Scientist: The target is the UPF0102 protein GYA62_07950 from Bacteroidota: MNNSSHLDLGKRGEQIAVSYLVEKEYEIVETRWKHKHKEIDIIAKKNRTLVVVEVKTRSDNKYTQPEDAVDIKKQRFLTEAIEAFIQNYVDFDEIRFDIIAILLKQNEYTIYHIENAFEPV

The starting design is an 83-residue minibinder: MLRIITVPSRPDQSVEDFVRELEEAFGSGADAVIVKMRLNYSPEEIRKLRELIDELRRRNGSEPLQFYLEILEIVLRRIEAQQ

Predicted starting complex, target first:
Amino acid sequence: MNNSSHLDLGKRGEQIAVSYLVEKEYEIVETRWKHKHKEIDIIAKKNRTLVVVEVKTRSDNKYTQPEDAVDIKKQRFLTEAIEAFIQNYVDFDEIRFDIIAILLKQNEYTIYHIENAFEPV
Amino acid sequence: MLRIITVPSRPDQSVEDFVRELEEAFGSGADAVIVKMRLNYSPEEIRKLRELIDELRRRNGSEPLQFYLEILEIVLRRIEAQQ
């Protein structure tokens, strides 16, 4: 029996998001890209647009405690991180910030992809 | 194969149209819903959008929609912070 099947919720969500993005013909440039002790979940590209993706995952449809009041600090981090990333990645014309929200059920999931969730600061 | 529905961003789309189209998409049973947000909302449009979202939360008990509306609230707060 395989007892190592308990992937954390965040990793499952990221795997689903990557597969979804590939099916939508995005190129996956990086996953879990680290900058100054923080991470960008996914950096993807479609056409000439570099897309910073934040993945939010929930199971069992319960809307318990919002895990965060999203604040300006997260937005600033993502902007700073992608600016550092593009010091060595120049094959793009614009940057977009998306959210992919995933609702997991036992063997199924639903994906909510929000394009242009916010603008870079 | 995923069944995907897109809620587009159109030049003639009011915030009322956007909210109606969101509700339709989430009622469709699709495996994925792509929502394209406009980049520029006026303060009046944000106020109206929040009113419409609050009304939708109250009248539609769909758990998938309720989850999406929580995420949309995060998006709106980020947009407001940029104004």

How does it sit?

Colleague: Every structure and outcome here is computed, not measured. The binder's second strand pairs with a target strand through backbone hydrogen bonds to I111, H113 and E115. Its third helix lays F67, Y68, I71 and V75 across a largely hydrophobic target surface that includes A101, L103, Y112 and I114. Its N-terminal residues rest against target E23 and K24.

Scientist: Might the binder's P64A variant be expected to bind more poorly?

Colleague: No; predicted binding is similar, so the parent sequence stays. P64, in the third helix, packs against target L103, whereas alanine only grazes L103 and Y112. The proline's contact seems dispensable.

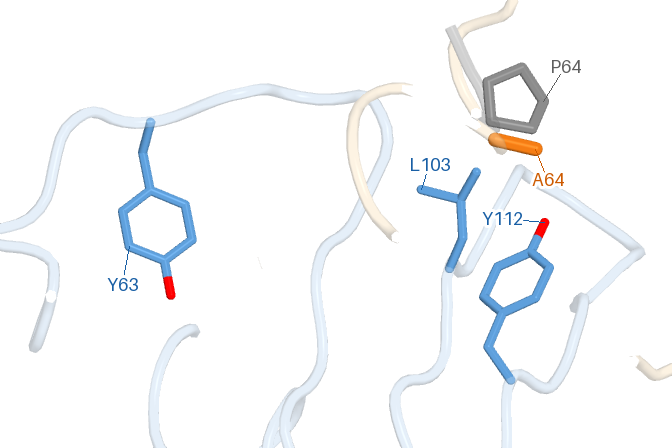
P64A near target L103 and Y112, with the old side chain gray, the new one orange and target residues blue. Here and below, any dashes link polar atoms that lie close in one sampled model; only those that persist from model to model count as bonds in the text.

Scientist: Is F67W a neutral change for binding?

Colleague: No, it's predicted to be detrimental. F67 nestles among target R58, A101, I102, L103 and Y112. With tryptophan, the binder has no reliable placement, so any crowding by the larger ring is only an inference.

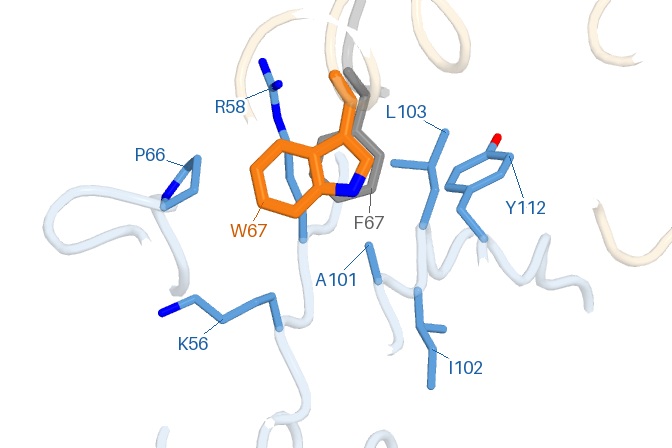
F67W beside target R58, A101, L103 and Y112.

Scientist: Can you tell me whether V75A improves or worsens binding?

Colleague: It worsens predicted binding. V75 reaches from the third helix to target I114 and A117. Alanine offers less hydrophobic surface, which may matter in this parent sequence, but the complex is too uncertain to show its contacts.

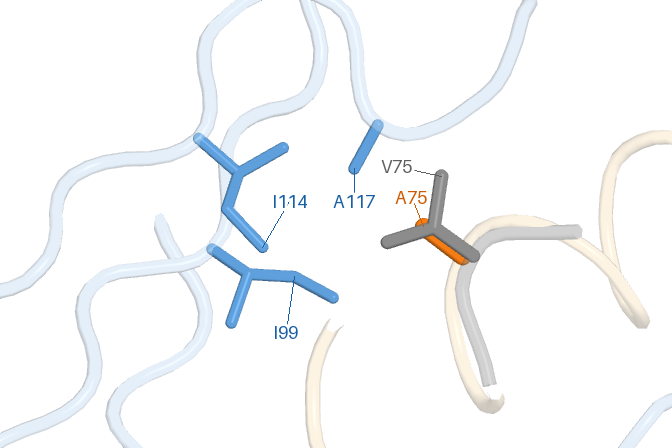
V75A near target I114 and A117.

Scientist: Estimate whether E70R improves, impairs or maintains binding.

Colleague: It's expected to impair it. Binder E70 forms a salt bridge with target R58. Reversing the charge plausibly turns attraction into repulsion, though no dependable pose emerges to confirm that.

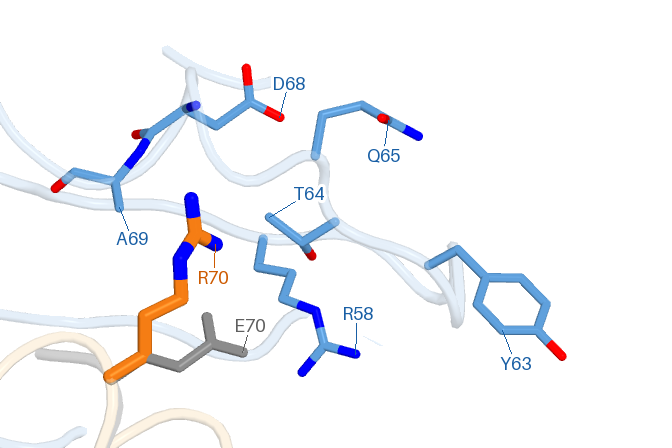
E70R near target R58, T64 and Q65.

Scientist: What does R78F do to binding?

Colleague: It weakens predicted binding. R78, late in the third helix, lies against target V70, Q75 and F118. The mutant's docking is unresolved; a rigid, uncharged ring may substitute poorly for a flexible, charged chain.

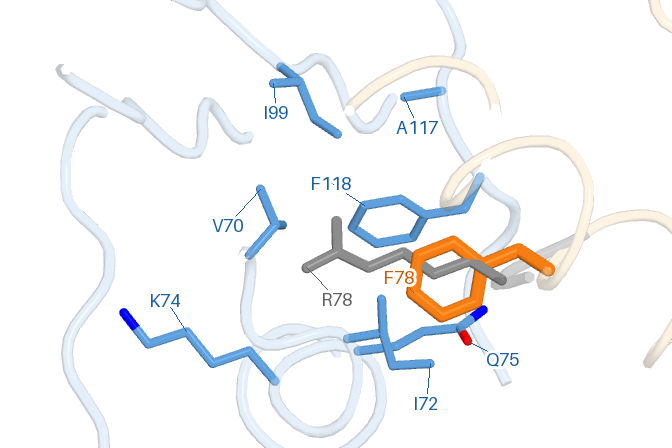
R78F beside target V70, Q75 and F118.

Scientist: Might L2S bind more poorly?

Colleague: Yes, poorer binding is expected. L2, in the binder's opening loop, leans on target E23. Serine may be too small to keep that packing, but this design cannot be positioned with confidence.

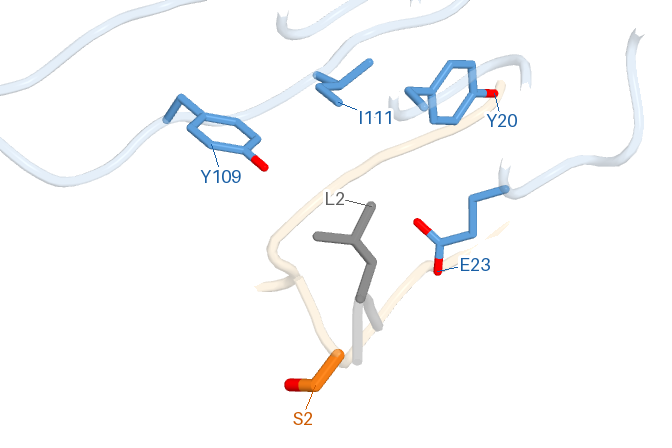
L2S near target Y20 and E23.

Scientist: Is I4T neutral as far as binding goes?

Colleague: No, it brings a large predicted benefit and becomes the parent sequence. I4, in the first strand, packs against target K24. Threonine keeps that contact and adds a hydrogen bond, so its branched shape and hydroxyl probably suit both lysine's hydrocarbon stem and its polar tip. Elsewhere, binder I74 gains target E67, while binder A32 and I34 lose their packing with target I111 and Y20, respectively.

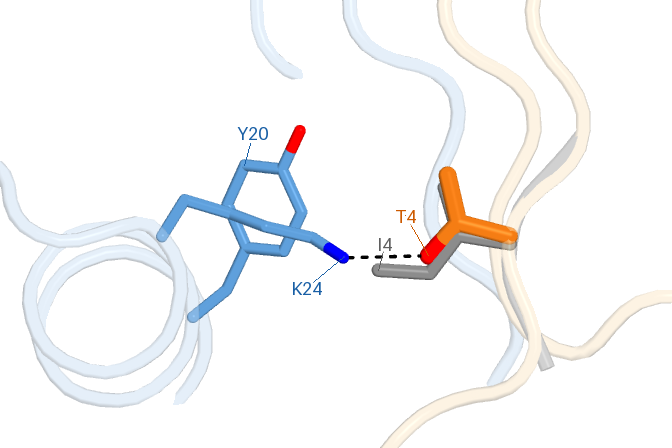
I4T beside target Y20 and K24.

Scientist: Does I74Q improve or worsen binding?

Colleague: Neither; the prediction looks neutral, and isoleucine stays. Glutamine gives up the contact with target E67 and finds no lasting partner, while binder I71 picks up target A101. This helix position appears to contribute little.

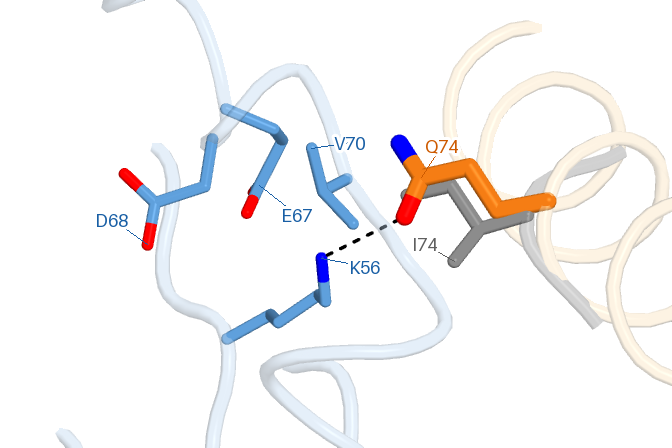
I74Q near target E67 and V70.

Scientist: What's your estimate for R78M?

Colleague: Impaired binding is predicted. In this parent sequence, R78 makes a salt bridge with target E54 and a hydrogen bond to the backbone of target V70. Methionine preserves the packing against V70, Q75 and F118 but loses both polar bonds. Together with the phenylalanine result, that suggests hydrophobic contact alone is insufficient here.

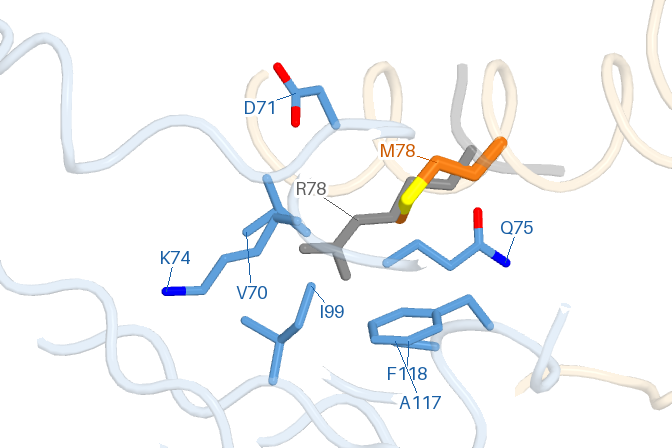
R78M beside target V70, Q75 and F118.

Scientist: What do I34L, Y68I and I71R do together?

Colleague: They weaken predicted binding. On the second strand, L34 keeps target E115 and adds H113. On the helix, I68 keeps target I114 and adds Y112. Position 71, however, trades packing against target K56, I99 and A101's neighbour on the surface, I114, for a positive charge close to target R58. Repulsion is a plausible cause, but the three mutations aren't separated.

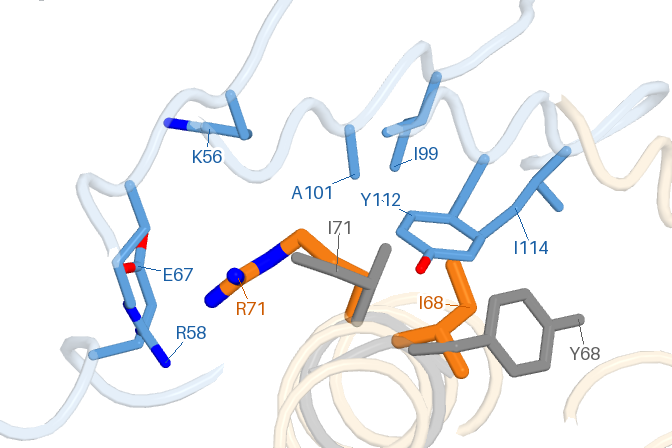
I71R and Y68I near target K56, R58, I99, Y112 and I114.

Scientist: Might M37L be expected to bind more poorly?

Colleague: No; it's predicted to bind better and is carried forward. M37, just beyond the second strand, touches target I114 and N116 and shares a backbone hydrogen bond with E115. Leucine retains only I114, so local contacts don't explain the gain. It may come from adjustments elsewhere: binder Y68 gains a hydrogen bond to target T110, and packing around target Y112 rearranges.

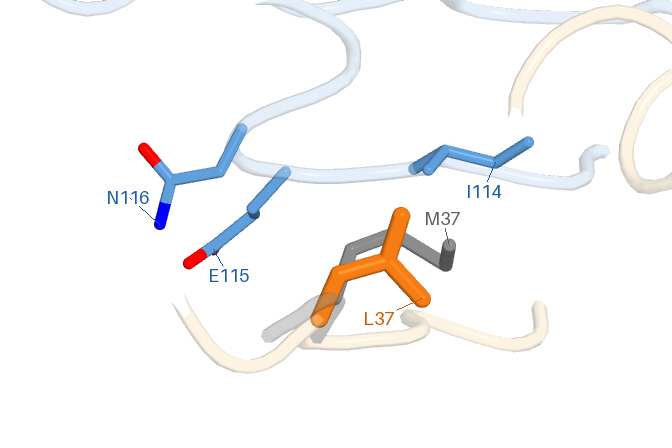
M37L beside target I114, E115 and N116.

Scientist: Is L22D a neutral change?

Colleague: No, it's predicted to be severely detrimental. Both leucine and aspartate at this first-helix position only brush target Y112. Yet the binder shifts, losing L2's contacts with target E23 and T4's hydrogen bond to target K24. A charge here may disturb the binder's own hydrophobic packing.

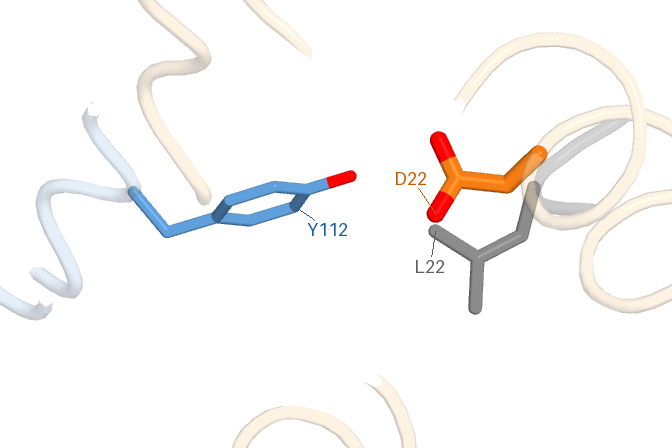
L22D near target Y112, with the old binder laid onto the new pose.

Scientist: Can you tell me whether L72A helps or hurts?

Colleague: It hurts predicted binding. L72 skims target Y112 and I114, and alanine holds neither. Some contacts form elsewhere, but binder P64 loses target L103 and binder Y68 loses its bond to target T110. Leucine may help seat the third helix.

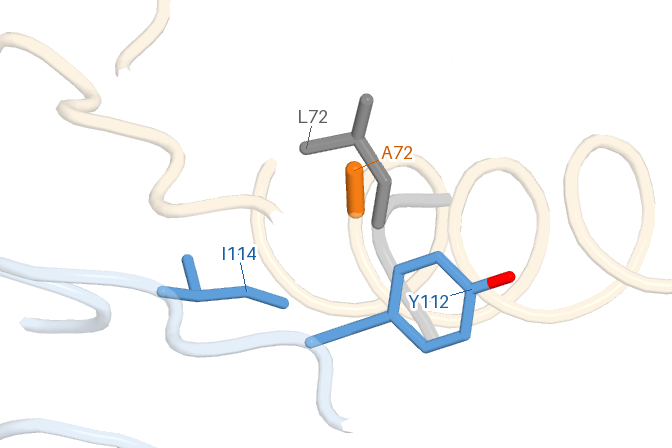
L72A near target Y112 and I114.

Scientist: Estimate the effect of M1S, L65A and V75A combined.

Colleague: They're expected to improve binding, and all three join the parent sequence. Their own contacts hardly change: position 1 grazes target E23, position 65 has no stable target partner, and position 75 packs against target A117. Elsewhere, binder L22 and V33 settle onto target Y112, and L37 recovers the backbone bond to target E115. No single mutation can take the credit. V75A alone is unfavorable in the starting design, so either its effect depends on context or its companions offset it.

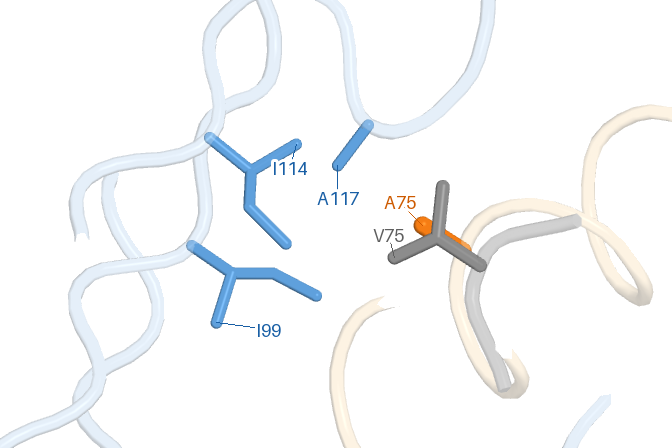
V75A beside target I99, I114 and A117.

Scientist: What does F67W do in this parent sequence?

Colleague: It greatly weakens predicted binding. Tryptophan touches the same target residues as phenylalanine: K56, R58, A101, I102 and L103. Despite some new contacts elsewhere, binder L22 and V35 lose target Y112, and binder N40 loses a hydrogen bond to target E119. Accommodating the larger ring may strain the wider interface.

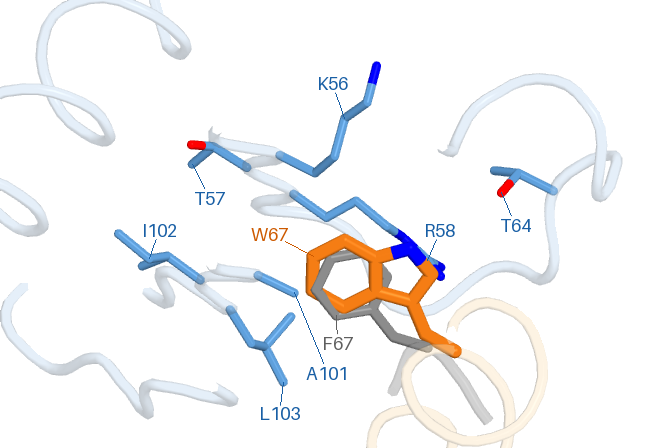
F67W among target K56, R58, A101, I102 and L103.

Scientist: Might a design with L22V, R77K and I79M bind more poorly?

Colleague: Yes, poorer binding is expected. The shorter V22 no longer reaches target Y112. In the third helix, K77 loses a faint contact with target A69, and M79 exchanges isoleucine's packing against target A117 and F118 for a glancing touch on N116. Lost hydrophobic contact probably matters, though each mutation's share is unknown.

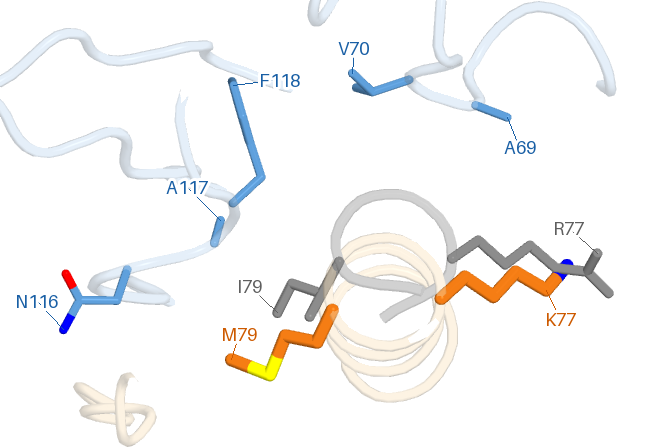
I79M and R77K near target A69, N116, A117 and F118.

Scientist: Which design comes out best overall?

Colleague: The one carrying M1S, I4T, M37L, L65A and V75A. Its modelled interface is confident, and it's predicted to bind far better than the start: SLRTITVPSRPDQSVEDFVRELEEAFGSGADAVIVKLRLNYSPEEIRKLRELIDELRRRNGSEPAQFYLEILEIALRRIEAQQ

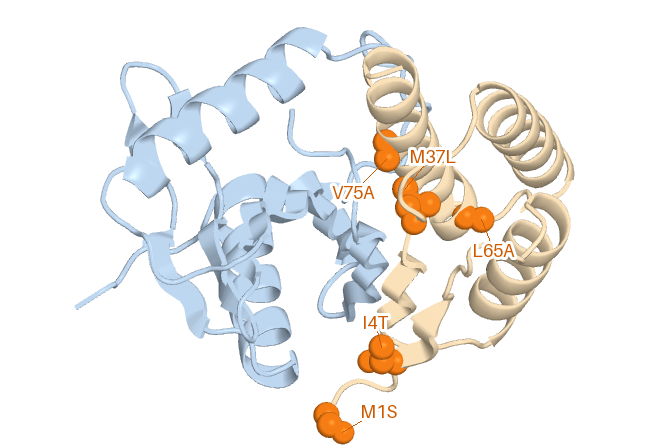
The final complex, with the target pale blue, the binder pale orange and side chains that differ from the start as orange spheres.

Scientist: So what does this target want from a binder?

Colleague: The predictions favor backbone pairing from binder D31, V33, V35 and L37 to target I111, H113 and E115, alongside a helix with fitted hydrophobic side chains. That means phenylalanine at 67 against target A101 and L103, with Y68, I71, L72 and I79 extending the packing. Leucine is preferred at binder 22 and 37. Polar partners matter at the edges: threonine at 4 for target K24, and arginine at 78 near target E54 and D71. Binder positions 64 and 74 appear more forgiving.

They disfavor tryptophan at 67, aspartate at 22, nonpolar replacements at 78, and shrinking L2 or L72. They also argue against positive charge near target R58, at binder position 70 and possibly 71.